Researcher: One phenylalanine, on a strand of the CRISPR-associated endoribonuclease Cas2 from Alphaproteobacteria, is met by both a strand and a helix of an 85-residue minibinder.

The Cas2 target is: MRHLSGYRIVWLMVLFDLPVMTPEERRAANGFRNYLLDEGFQMAQFSVYLRCTPSKEAASAYVRRIESAVPSDGKVDILQFTDRQYENIICFREGARCRTTKTSATAPFLTGFVSVSAKKMAQKAFP

The starting binder is: DNIEGMIIGDIIVVRFEYGVLIIYDVKEGTLIVRISRKNLSDEIKRKIDDIARKAKEEAKKVSDDKEKVAKIFIRAAREIEKLIQ

A model of the two together, with the target as the first chain:
């Protein structure tokens, strides 16, 4: 019983680090990047990709597919957040606060907070 | 111009071009540090661990001010970057 589609929007931010030392690794990394583009993600900056989804259920489906597409030695973090969190993103450049804004010529950035529970292959946790 | 850090809800994300990624959850206190450079010496790994640990302890003290938390991790990422270059 969802009446507010904008309230249900879940953004996914995919941050990845993939090995590229061998030709096979480079092909796999390029393949994963192309996979994200084909799935409707847009590059926000190098190795950081964003996509909105219409619901938590849709977001979960994307997460499962991405997990299956990650190259074997790859490291991927997936953040989920709401449209409101997108609007409230605070960005820093060169140690100073700035805004991430949608310009009329750029793809939308989405704001929102969802649990960071979608992390896969996390490197080192510091309890 | 690349964005070095972001505050997204309760999540702090710091990413530098030379392969340093820090993700910190202010509510849960979980810190993830990922370094893209391979074959780091044990000495460098230990120094990275010390930087991360100290940054986390500092961040806990100011957890109600997410901008201060972000600046702590941006500084930590800069220190780590110098070690791995």
């Amino acid at each position: 019983m969802r009446h507010l589609s904008g309230y249900r929007i879940v953004w996914l931010m995919v941050l990845f680090d993939l090995p590229v030392m061998t030709p096979e690794e480079r092909r796999a990394a390029n393949g994963f990047r192309n996979y994200l583009l084909d799935e409707g993600f847009q590059m926000a900056q190098f190795s950081v990709y964003l996509r909105c989804t219409p619901s938590k259920e849709a977001a979960s489906a994307y997460v499962r597919r991405i997990e299956s597409a990650v190259p074997s030695d790859g490291k991927v973090d997936i953040l989920q957040f709401t449209d409101r969190q997108y609007e409230n993103i605070i960005c820093f450049r060169e140690g100073a606060r700035c805004r991430t804004t949608k310009t009329s010529a750029t793809a939308p950035f989405l704001t929102g907070f969802v649990s960071v529970s979608a992390k896969k292959m996390a490197q080192k946790a510091f309890p | 111009d690349n964005i070095e850090g972001m505050i997204i809800g309760d999540i702090i994300v710091v990413r530098f071009e030379y392969g340093v990624l820090i993700i910190y959850d202010v509510k849960e206190g979980t810190l993830i540090v990922r370094i893209s450079r391979k074959n780091l010496s044990d000495e460098i790994k230990r120094k990275i661990d010390d930087i991360a640990r100290k940054a986390k302890e500092e961040a806990k003290k100011v957890s109600d001010d997410k901008e201060k938390v972000a600046k702590i991790f941006i500084r930590a990422a800069r220190e780590i970057e110098k070690l791995i270059q």

How do they fit together?

Modeller: Every structure and binding change here is a model's prediction, not an observation. That residue is target Phe92. The binder's first strand pairs with the backbone there, while its second helix covers the ring. Its fourth strand pairs with target Lys124 and Phe126.

Researcher: What does Gly5 to Met do, in the binder's first strand?

Modeller: Predicted affinity falls sharply. Gly5 makes a backbone hydrogen bond with target Phe92, and the variant has no reliable bound structure. There may be no room for a long side chain where the strands meet.

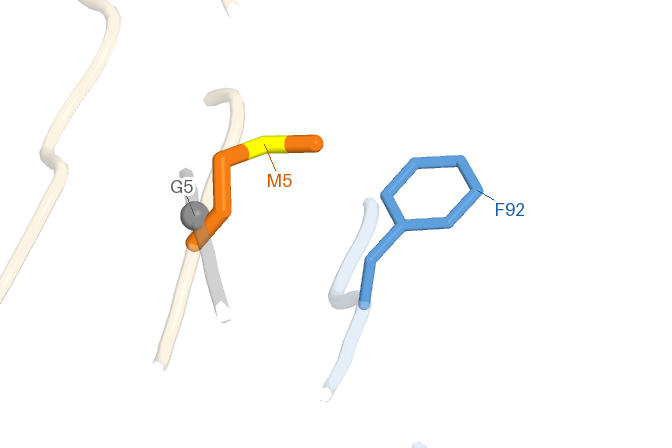
Gly5 to Met beside target Phe92, with the old residue gray, the new one orange and the target's residues blue. Dashes in these pictures mark polar contacts in a single prediction; the description keeps to bonds found in a majority of the models.

Researcher: And Gly9 to Ala with Asp10 to Gln, in the following loop?

Modeller: The pair brings a large fall in predicted affinity. Gly9 only grazes target Gln85, Asp10 has no lasting partner, and the variant cannot be placed with confidence. The loop's shape may suffer, but neither change can be singled out.

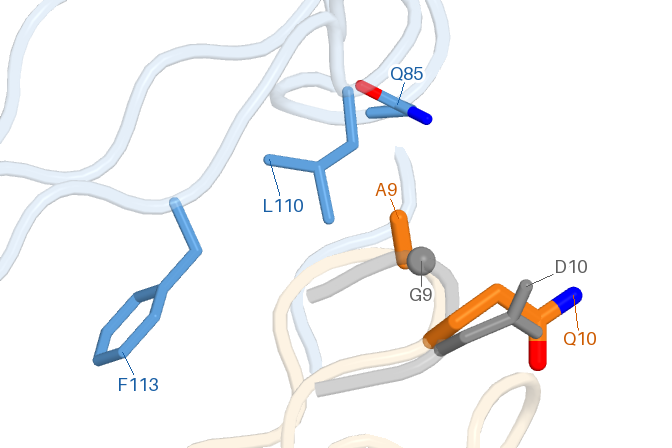
Gly9 to Ala and Asp10 to Gln, with target Gln85, Leu110 and Phe113.

Researcher: Back in the first strand, what about Ile7 to Met?

Modeller: Predicted affinity falls. Ile7 pairs with the backbone of target Ile90 and rests against Ile90 and Phe92. Methionine leaves the binding arrangement uncertain. It is also hydrophobic, but its flexible chain may brace the strand less well than branched isoleucine.

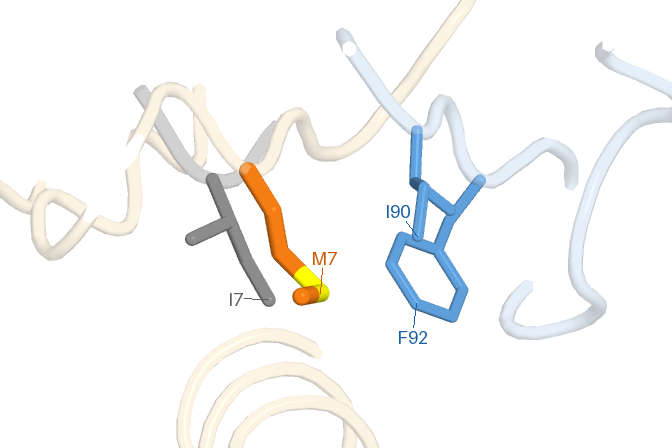
Ile7 to Met, with target Ile90 and Phe92.

Researcher: Suppose Ile7 to Glu comes with Lys56 to Ile, in the first helix.

Modeller: Then predicted affinity falls steeply, and no dependable complex emerges. Glutamate would put a charge against hydrophobic Ile90 and Phe92 of the target. Isoleucine's side chain cannot replace binder Lys56's hydrogen bonds to the backbone of target Phe126 and Pro127. Either change could be responsible.

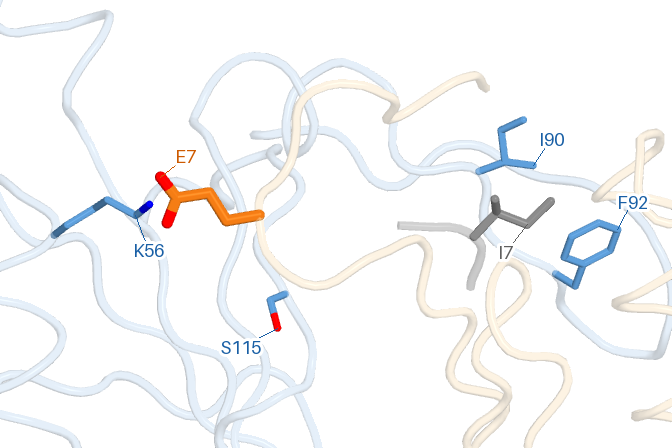
Ile7 to Glu, overlaid on the earlier pose, with target Ile90 and Phe92.

Researcher: How does Ile7 to Tyr fare?

Modeller: It lowers predicted affinity, and the binder's placement is uncertain. A ring might seem suited to target Phe92, but the three replacements together suggest this spot prefers a compact, branched hydrophobe.

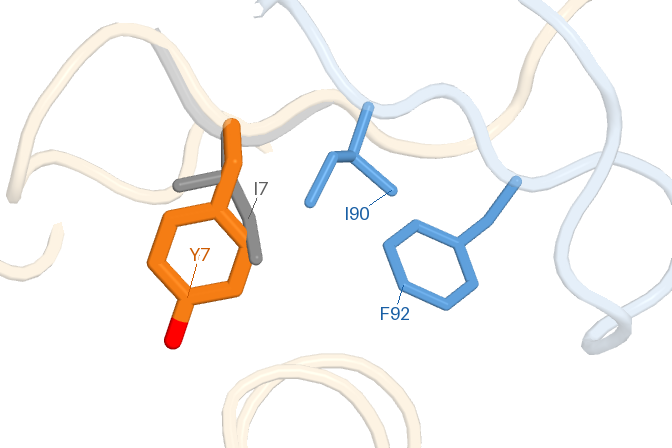
Ile7 to Tyr, with target Ile90 and Phe92.

Researcher: What about Asp10 to Leu, alone in its loop?

Modeller: Predicted affinity falls a long way. Contacts don't explain it: Asp10 holds nothing on the target, and the variant has no trustworthy pose. Aspartate often stabilizes turns, a role that both leucine and glutamine might fill poorly. The starting binder remains the running best.

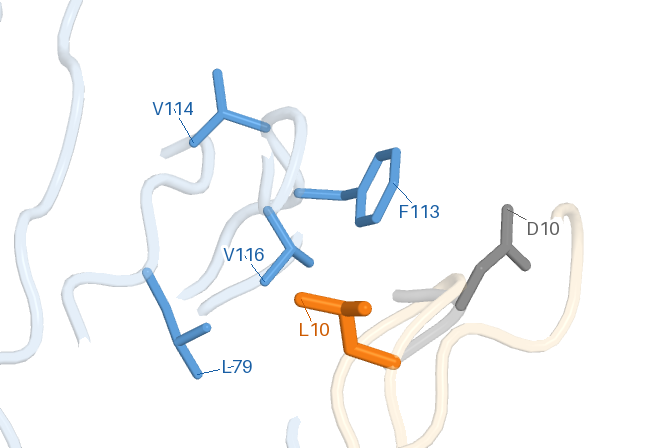
Asp10 to Leu, overlaid on the earlier pose, with target Leu79, Phe113 and Val114.

Researcher: The next step is Ile32 to Tyr, in the fourth strand.

Modeller: Predicted affinity rises, making this the running best. Isoleucine only brushes target Gln123 and Lys124, whereas tyrosine lies against target Asp77 and hydrogen-bonds to it. A long side chain ending in a hydroxyl suits that carboxylate. This apparently outweighs the loss, in this model, of the backbone pairing by binder Leu31 and Val33.

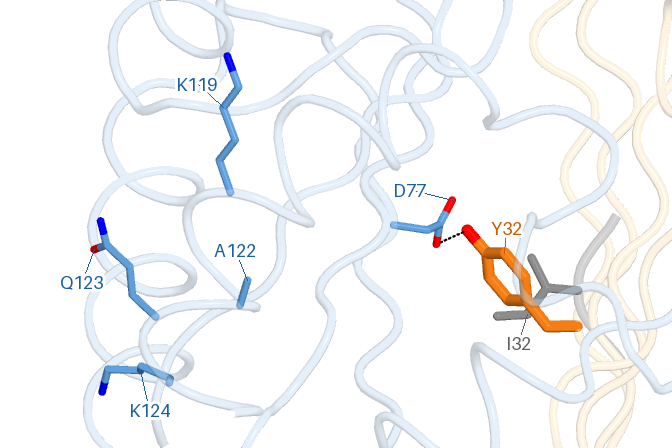
Ile32 to Tyr, with target Asp77, Gln123 and Lys124.

Researcher: On that design, what do Arg15 to Phe and Arg34 to Leu do, in the second and fourth strands?

Modeller: They send predicted affinity sharply down, with no credible bound arrangement. In the running best, Arg15 hydrogen-bonds to the backbone of target Phe46 and touches Val48, while Arg34 forms a salt bridge with target Asp77. Hydrophobic side chains can make neither polar link, though the cost cannot be divided between them.

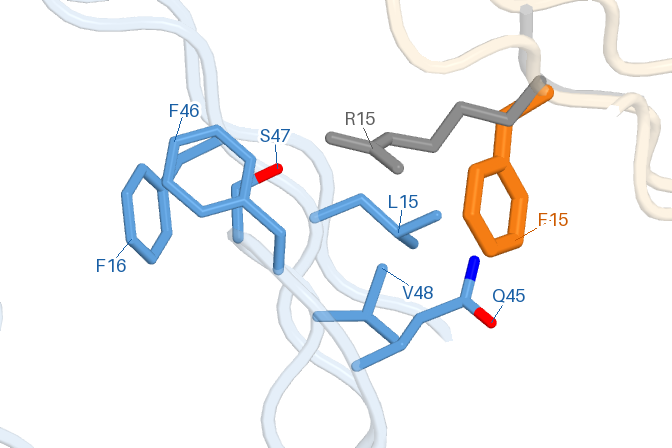
Arg15 to Phe, overlaid on the earlier pose, with target Phe16, Phe46 and Val48.

Researcher: And Asp1 to Ser, at the binder's tip?

Modeller: There is a rise in predicted affinity, and Ser1 joins Tyr32 in the running best. Aspartate hardly reaches target Gln45 and Arg93. Serine sits against target Arg93 and Glu94, hydrogen-bonding to both, and binder Arg15 gains a salt bridge with target Asp17. Removing a negative charge near Glu94 plausibly eases repulsion.

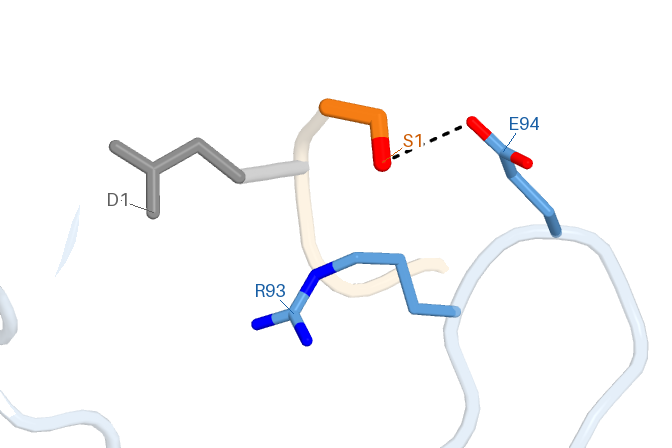
Asp1 to Ser, the old binder overlaid on the new pose, with target Arg93 and Glu94.

Researcher: What follows from Ile23 to Gln in the third strand, plus Asp49 to Leu in the first helix?

Modeller: A large fall in predicted affinity. Ile23 lightly touches target Leu79, and Asp49 rests on target Phe126. The variant's contacts are too uncertain to read. Altering polarity at either position might disturb the binder's own fold.

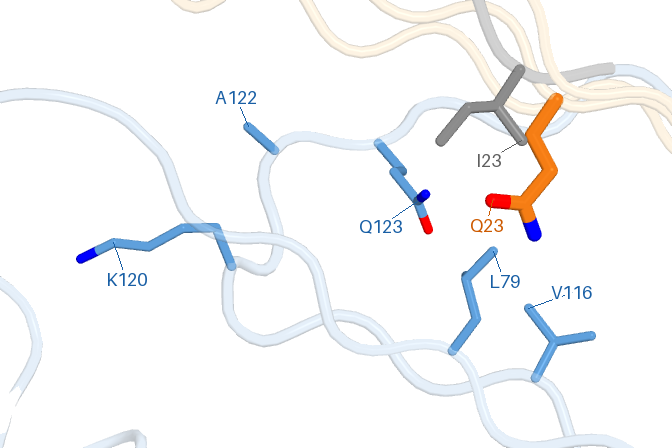
Ile23 to Gln, with target Leu79, Val116 and Ala122.

Researcher: How about Thr30 to Gly, in the fourth strand?

Modeller: Predicted affinity is about level, so Thr30 stays. Neither residue engages the target consistently. Elsewhere, binder Tyr32 and Lys38 gain polar links to target Ser115 and Asp73, while binder Arg15 loses its salt bridge, perhaps an even trade.

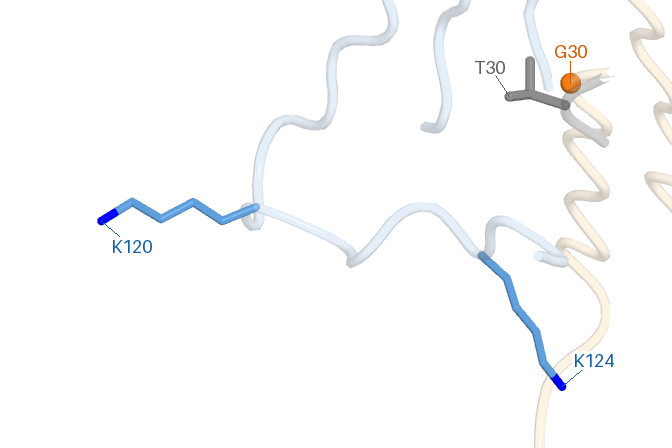
Thr30 to Gly, with target Lys120 and Lys124.

Researcher: What about Ile3 to Tyr in the opening loop, with Ala70 to Met in the second helix?

Modeller: Predicted affinity falls heavily, leaving no reliable complex. Ile3 contacts target Gln45 and Cys91, and Ala70 lies against target Phe92. Either larger residue could crowd the site.

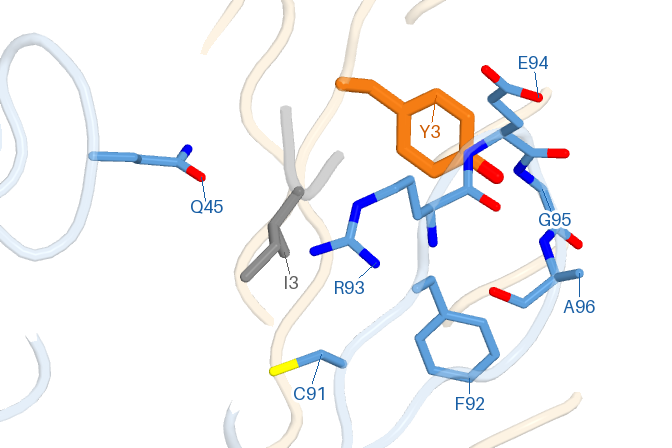
Ile3 to Tyr, overlaid on the earlier pose, with target Gln45, Cys91 and Phe92.

Researcher: And Ile23 to Val, in the third strand?

Modeller: Predicted affinity falls. The shorter side chain loses the faint contact with target Leu79. Binder Arg15's salt bridge also goes, but the same loss brings no net cost with Thr30 to Gly. Both changes at position 23 fit a need for isoleucine's full hydrophobic bulk, though the evidence is thin.

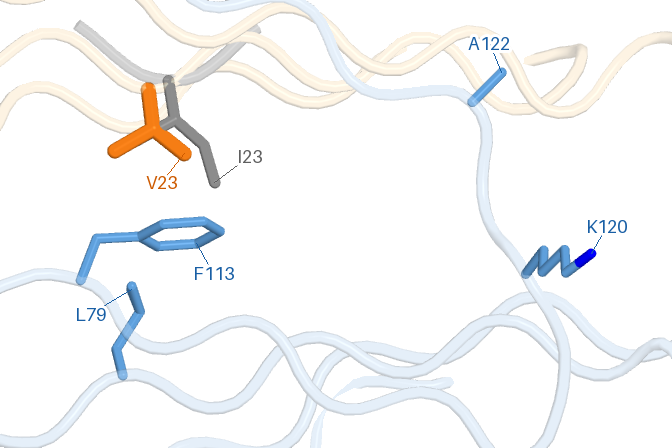
Ile23 to Val, with target Leu79 and Phe113.

Researcher: What about Glu4 to Trp, in the first strand?

Modeller: The fall in predicted affinity is steep. Glu4 pairs with target Phe92 and hydrogen-bonds to the backbone of Glu94 and Gly95. Tryptophan trades these bonds for packing against target Gln45 and Arg93, and binder Ile3 loses its hold. Bulk seems a poor substitute for a carboxylate here.

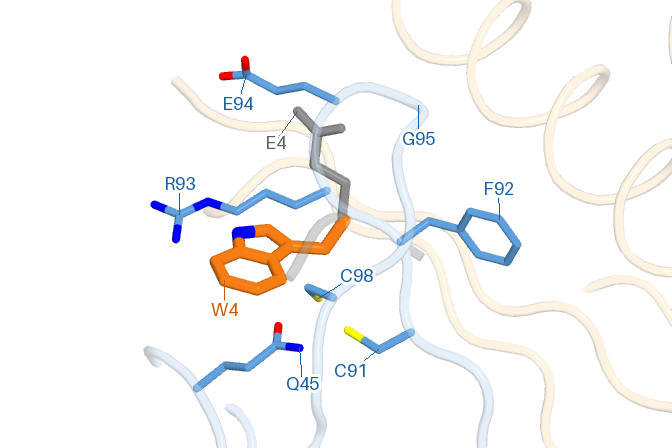
Glu4 to Trp, with target Gln45, Arg93, Glu94 and Gly95.

Researcher: And Glu4 to Asp with Arg15 to Lys?

Modeller: Predicted affinity rises greatly, and both enter the running best. Asp4 keeps glutamate's bonds with a shorter side chain. Lys15 keeps the links to target Phe16 and Asp17, exchanges packing on target Val48 for Leu15 and Phe16, and adds a hydrogen bond to target Ser47. Each may fit more snugly, but neither is tested alone.

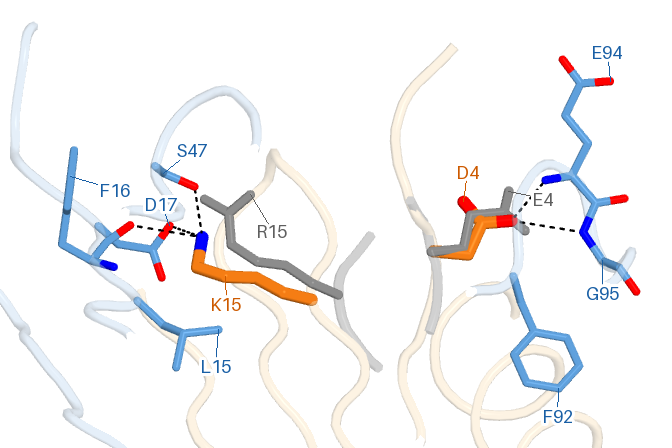
Arg15 to Lys and Glu4 to Asp, with target Phe16, Asp17, Ser47, Glu94 and Gly95.

Researcher: What does Ala70 to Val do?

Modeller: Predicted affinity holds roughly steady, so Ala70 stays. Valine still touches target Phe92, but binder Ile74 no longer does, which may cancel any gain.

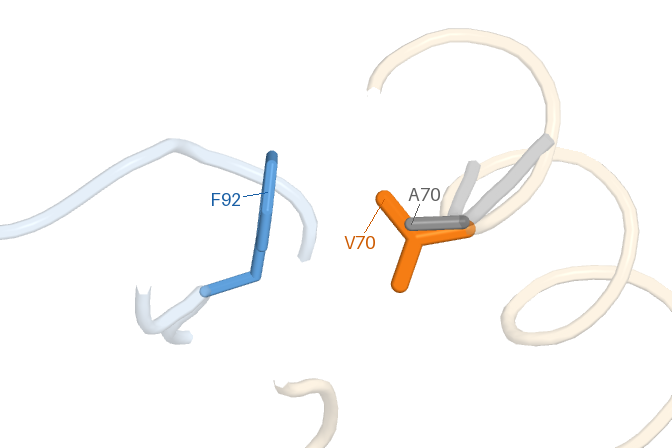
Ala70 to Val, with target Phe92.

Researcher: Which design ranks highest overall?

Modeller: The one carrying Ser1, Asp4, Lys15 and Tyr32, with predicted affinity far above the start.

Its sequence is: SNIDGMIIGDIIVVKFEYGVLIIYDVKEGTLYVRISRKNLSDEIKRKIDDIARKAKEEAKKVSDDKEKVAKIFIRAAREIEKLIQ

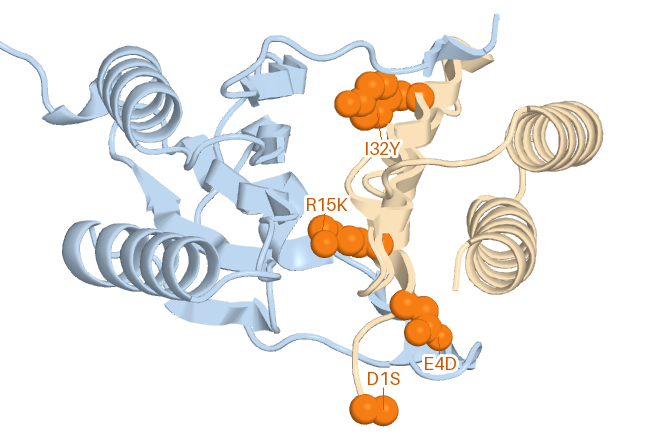
The final complex, target pale blue and binder pale orange, with side chains that differ from the start as orange spheres.

Researcher: So what does this target want?

Modeller: The predictions favor two paired strands: binder Asp4, Gly5 and Ile7 along target Ile90 and Phe92, and binder Leu31 and Val33, paired again in the final model, along target Lys124 and Phe126. Hydrophobic binder Met6 and Ile8 cover target Met13 and Ile89, while binder Ile7, Ala70 and Ile74 surround target Phe92.

Around these, they favor serine at binder position 1, an acid at 4, positive charges at 15 and 34 facing target Asp17 and Asp77, and tyrosine at 32. They disfavor bulk at 4 or 5, replacing isoleucine at 7 or 23, and altering the loop at 9 and 10, even though it scarcely meets the target.